Student: The target is UPF0102 protein Greene101449_662, from Candidatus Peregrinibacteria. Its site combines a helix with neighbouring strands and loops.

The target sequence is: MADHLITGRNGEDVAMRYLLTSGYGLLGRNVRIARDELDLIVYDPVDGVIVFVEVKSRTINDPDFTPLLNFTDDKRACVARAAQRWIADQEKEWGWRIDLVLVAEGKVIDHLKDVNN

The starting antibody Fv, with heavy (HC) and light (LC) chains each numbered sequentially, is: VH: EVQLLESGGGVVQPGGSLRLSCAASGFTGRVLSENWVRQAPGRGLEWVSAINVIGGSTYYADSVKGRFTISRDNSKNTLYLQMNSLRAEDTAVYYCAKKGMYEDEDGDYTVEWYWGQGTLVTVSS VL: DIVMTQSPLSLPVTPGEPASISCRSSQSSSPLRFEQFADWYLQKPGQSPQLLIYLTSYRASGVPDRFSGSGSGTDFTLKISRVEAEDVGVYYCMQNTEFPYTFGQGTRLEIK

Tutor: All structures and binding effects here are computed, not measured. Initially, HC CDR3 meets the target helix around Arg17, Tyr18 and Thr21, while LC CDR1 lies along target Gly25 to Leu27 and reaches Tyr43, Ile50 and Trp94. Each variant is built on and compared with the best design so far, the incumbent.

Student: What is the binding consequence of LC Tyr58 to Phe?

Tutor: Predicted binding is essentially unaltered, so the incumbent stays. The ring still rests against target Arg17, and the hydroxyl's lost hydrogen bond to target Asp13 seems dispensable.

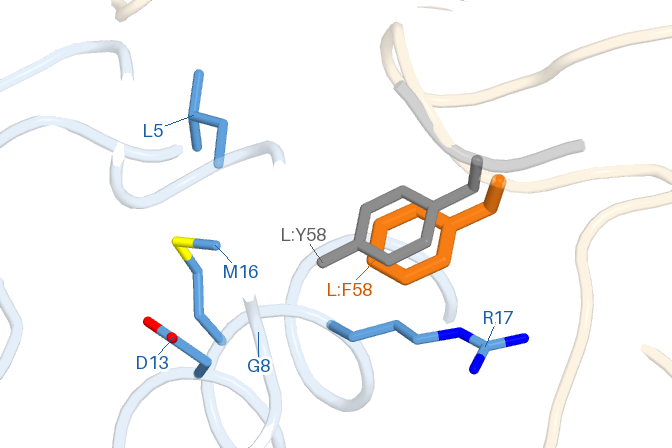
LC Tyr58 to Phe near target Asp13 and Arg17, with the old side chain gray, the new orange and target residues blue. Each close-up shows one of several predicted models, with close polar atoms joined by dashes; the text counts only contacts that most of the models share.

Student: Does HC Tyr109 to Trp leave binding unchanged?

Tutor: No, predicted binding goes up, and this becomes the incumbent. The larger ring keeps target Tyr18 and also reaches Val14, probably burying more nonpolar surface.

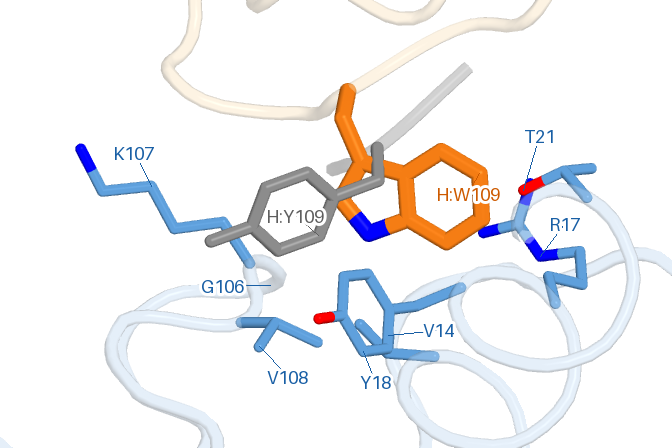
HC Tyr109 to Trp near target Val14 and Tyr18, with the old binder overlaid on the new pose.

Student: Does LC Phe34 to Leu make a weaker binder?

Tutor: Not weaker, just about equivalent in the prediction, so Phe stays. Leu gives up target Tyr43 but still covers Gly25 and Leu27, which apparently suffices.

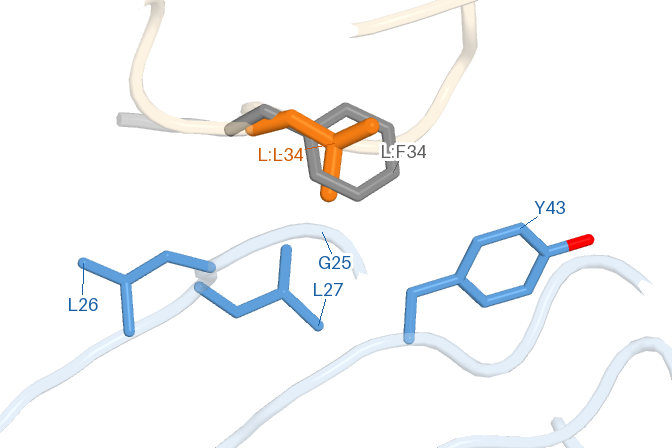
LC Phe34 to Leu beside target Gly25, Leu27 and Tyr43.

Student: Would it bind better or worse after HC Val111 to Leu?

Tutor: Worse, as modelled, so Val stays. Both touch target Thr21, and the contacts don't explain the drop.

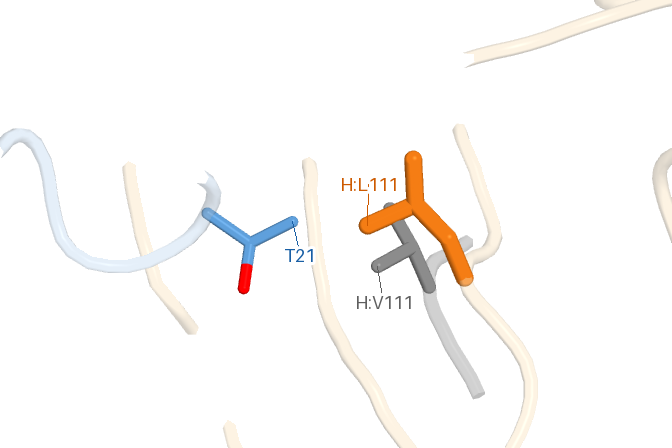
HC Val111 to Leu beside target Thr21.

Student: Does LC Phe34 to Glu reduce the hold on the target?

Tutor: Yes, the predicted hold is greatly reduced. Glu keeps target Leu27 but loses Gly25 and Tyr43, the pose shifts, and LC Leu32 loses target Ile50. Since Leu is tolerated here, the likely problem is putting a charge against a nonpolar patch.

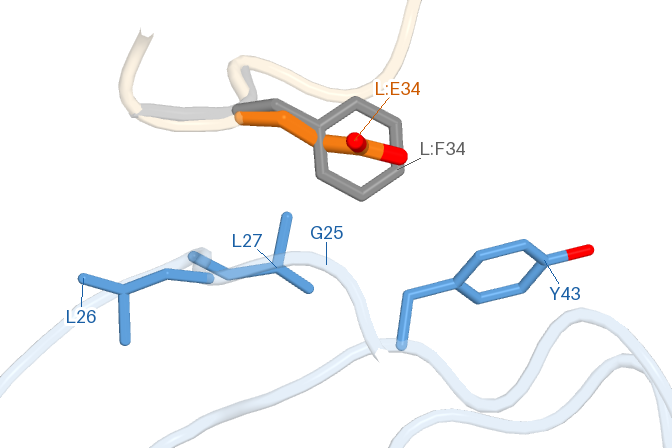
LC Phe34 to Glu with target Gly25, Leu27 and Tyr43.

Student: Would LC Leu32 to Ala be worth keeping?

Tutor: No, predicted binding declines sharply. Leu nestles among target Leu27, Tyr43, Ile50 and Trp94, whereas with Ala the binder cannot be placed reliably. A methyl group presumably leaves that hydrophobic pocket unfilled.

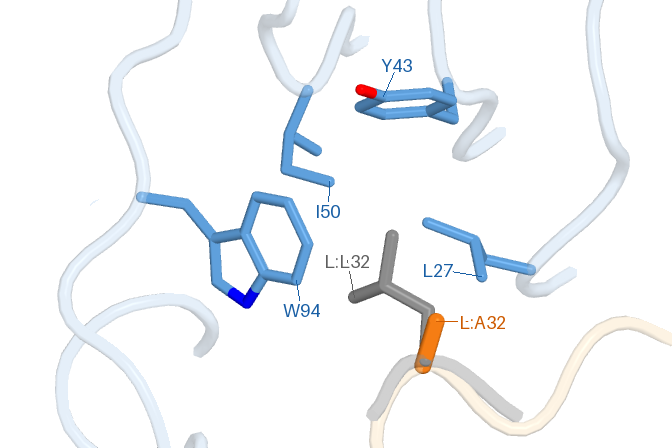
LC Leu32 to Ala with target Leu27, Tyr43, Ile50 and Trp94.

Student: Summarise the effect of HC Asp108 to Asn.

Tutor: Little change in computed binding, so Asp stays. Asp forms a salt bridge with target Arg17 in the starting design, but only grazes Gly106 in the incumbent. Asn lies against Arg17, and HC Trp109 gains a backbone hydrogen bond to that arginine, without evident benefit.

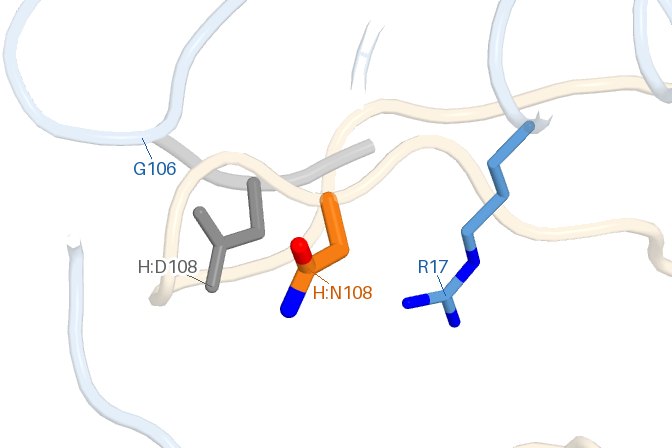
HC Asp108 to Asn near target Arg17 and Gly106, with the old binder overlaid on the new pose.

Student: Do HC Leu32 to Arg, HC Val111 to Thr and LC Leu32 to Lys together leave binding unchanged?

Tutor: No, predicted binding goes far down, and no dependable pose emerges. Beforehand, HC Leu32 brushes target Thr21 and Ser22, HC Val111 meets Thr21, and LC Leu32 fills the pocket. All three become more polar, but this variant cannot apportion the blame.

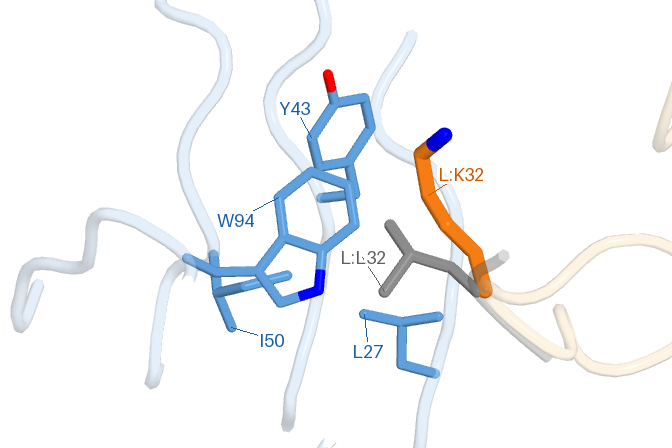
LC Leu32 to Lys with target Leu27, Tyr43, Ile50 and Trp94.

Student: Is the binder weaker with LC Leu32 to Met?

Tutor: Yes, it is predicted to be weaker. Met keeps target Leu27, Tyr43 and Trp94 but misses Ile50, although HC Trp109 picks up target Thr21. An unbranched chain may fit the pocket less snugly.

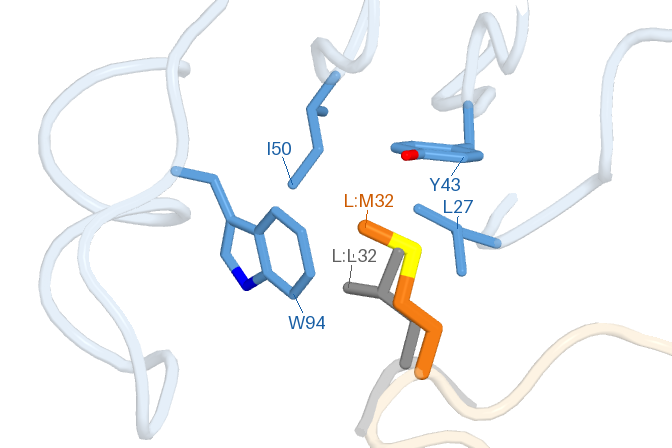
LC Leu32 to Met with target Leu27, Tyr43, Ile50 and Trp94.

Student: Better or worse after LC Leu32 to Lys alone?

Tutor: Far worse, by the prediction, with no trustworthy pose. Burying a charge where Leu meets hydrophobic side chains is probably costly. This mutation could account for the earlier triple's result, though that doesn't clear the other two.

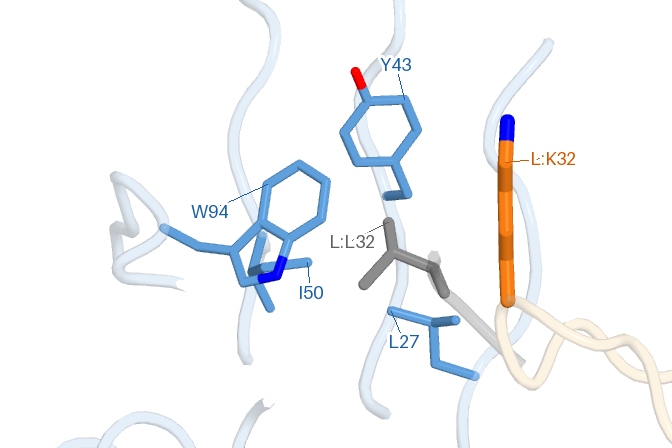
LC Leu32 to Lys with target Leu27, Tyr43, Ile50 and Trp94.

Student: Does HC Met101 to Gln loosen the hold?

Tutor: No, the modelled hold becomes firmer, and Gln joins HC Trp109 in the incumbent. Met only skims target Thr21 and Ser22. Gln sits against both and hydrogen-bonds to them and to the target Tyr18 backbone, while HC Trp109 gains a backbone hydrogen bond to target Arg17. An amide, both donor and acceptor, seems well matched to these hydroxyl-bearing residues.

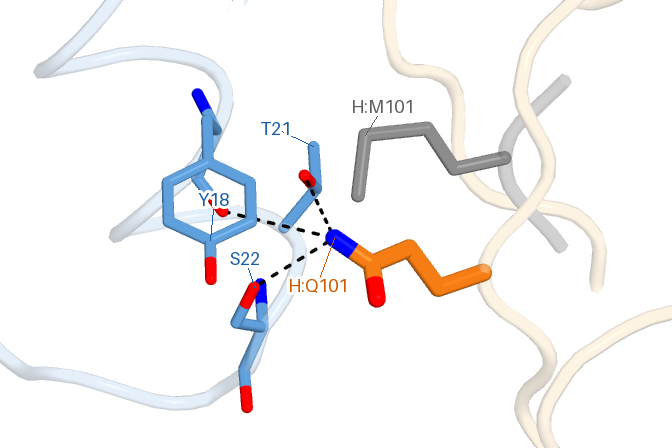
HC Met101 to Gln beside target Tyr18, Thr21 and Ser22.

Student: Would LC Leu32 to Met, LC Phe34 to Gln and LC Tyr54 to His be worth adopting together?

Tutor: No, expected binding declines steeply. Met retains the pocket contacts this time, but Gln loses target Gly25 and Tyr43. His, in the framework, drops Tyr's hydrogen bond to target Arg17 and hardly reaches Thr21. LC Pro31 also loses target Trp94. Several losses may add up.

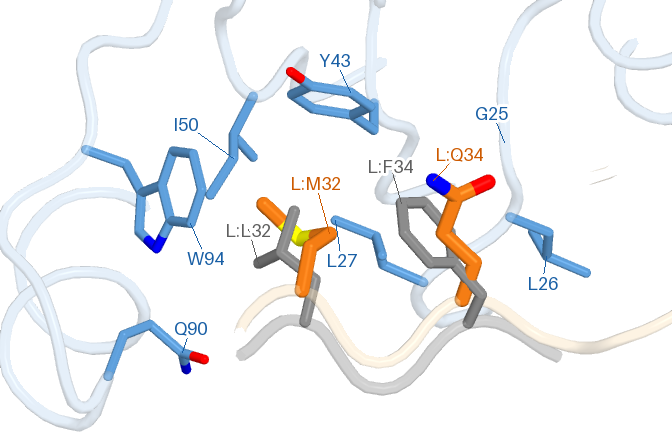
LC Leu32 to Met and Phe34 to Gln with target Gly25, Leu27, Tyr43, Ile50 and Trp94.

Student: What follows from combining HC Tyr59 to Ile, LC Leu32 to Met and LC Phe37 to Ile?

Tutor: Greatly reduced predicted binding, with no reliable pose to inspect. In the incumbent, HC Tyr59 has no consistent target contact, LC Leu32 occupies the pocket, and LC Phe37 covers target Leu20 and Leu26. Met alone costs less, so the other mutations may contribute.

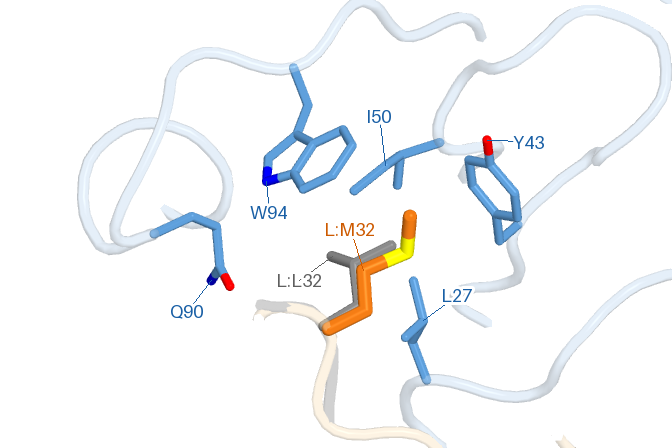
LC Leu32 to Met with target Leu27, Tyr43, Ile50 and Trp94.

Student: Is binding unchanged by HC Val111 to Ile?

Tutor: Yes, about unchanged as computed, so Val stays. Ile also touches target Thr21. Val and Ile branch at the beta carbon and Leu doesn't, suggesting that shape matters here.

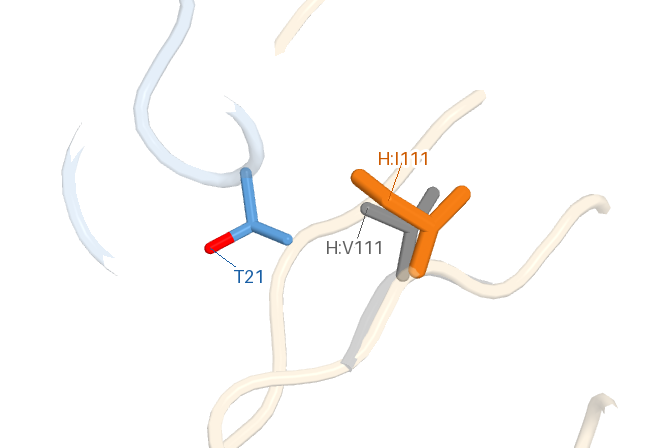
HC Val111 to Ile beside target Thr21.

Student: Does LC Tyr58 to Gly weaken the binder?

Tutor: Yes, a weaker binder is predicted. Gly loses the contact with target Arg17, and HC Trp109 loses its backbone hydrogen bond to that residue. Given that Phe is tolerated, the ring probably helps position the arginine.

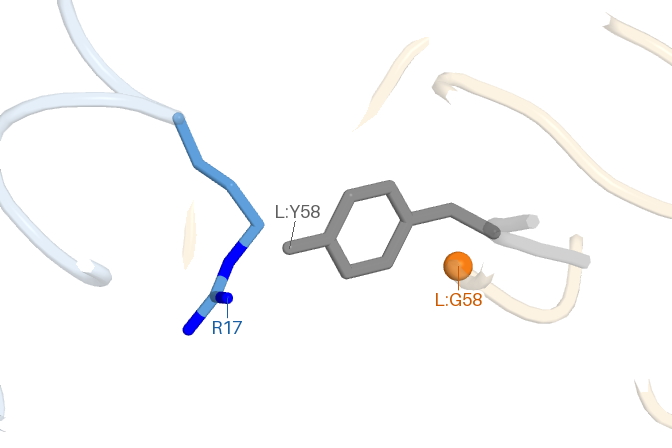
LC Tyr58 to Gly near target Arg17.

Student: How does the binder fare after LC Leu32 to Phe?

Tutor: Much worse, the prediction says. Phe still meets target Leu27, Tyr43, Ile50 and Trp94, so the contacts alone don't explain it. Perhaps the rigid ring is too bulky for the pocket.

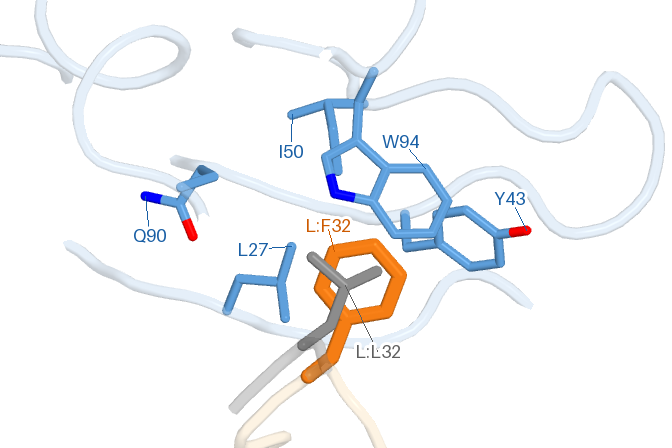
LC Leu32 to Phe with target Leu27, Tyr43, Ile50 and Trp94.

Student: Do HC Ile54 to Glu, HC Thr110 to Asn and LC Phe37 to Tyr together reduce the hold?

Tutor: No, the predicted hold is firmer, and all three enter the incumbent. Glu contacts target Val46, as Ile does. Asn trades Thr's faint contact with target Thr21 for a hydrogen bond to Arg17. Tyr keeps target Leu20 but loses Leu26. The new hydrogen bond may help, but no variant isolates any of these mutations.

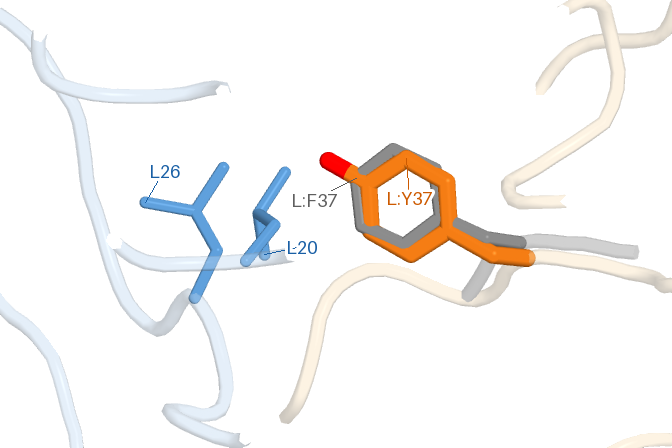
LC Phe37 to Tyr near target Leu20 and Leu26.

Student: Which design is best overall?

Tutor: This incumbent, which is predicted to bind far better than the start. It carries HC Ile54 to Glu, Met101 to Gln, Tyr109 to Trp and Thr110 to Asn, plus LC Phe37 to Tyr.

Its sequence is: VH: EVQLLESGGGVVQPGGSLRLSCAASGFTGRVLSENWVRQAPGRGLEWVSAINVEGGSTYYADSVKGRFTISRDNSKNTLYLQMNSLRAEDTAVYYCAKKGQYEDEDGDWNVEWYWGQGTLVTVSS VL: DIVMTQSPLSLPVTPGEPASISCRSSQSSSPLRFEQYADWYLQKPGQSPQLLIYLTSYRASGVPDRFSGSGSGTDFTLKISRVEAEDVGVYYCMQNTEFPYTFGQGTRLEIK

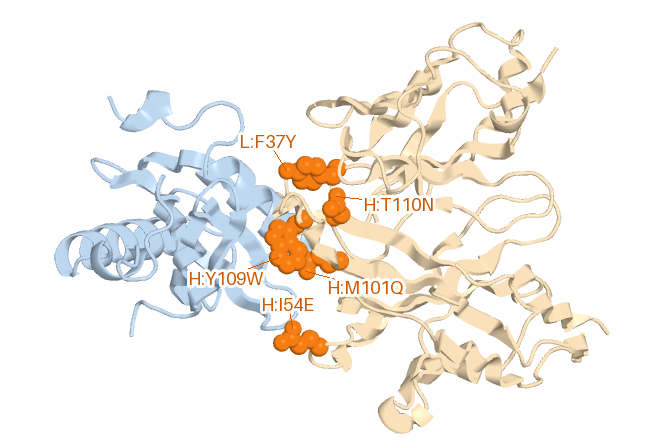
The whole final complex, with the target pale blue, the binder pale orange and side chains differing from the start as orange spheres.

Student: What does this target want from a binder?

Tutor: The predictions favor a hydrophobic anchor beside a more polar grip on the helix. The anchor is Leu at LC 32, among target Leu27, Tyr43, Ile50 and Trp94, supported by Phe or Leu at LC 34. Alongside, LC Glu35 pairs its backbone with that of target Leu26.

On the helix, they favor Gln at HC 101 for hydrogen bonds around target Thr21 and Ser22, Trp at HC 109 against target Tyr18, Val or Ile at HC 111, and an aromatic ring at LC 58 against target Arg17. HC Glu54, HC Asn110 and LC Tyr37 are supported only as a set.

They argue against shrinking, enlarging, unbranching or charging LC Leu32, and against Glu at LC 34, Leu at HC 111 or removing the ring at LC 58.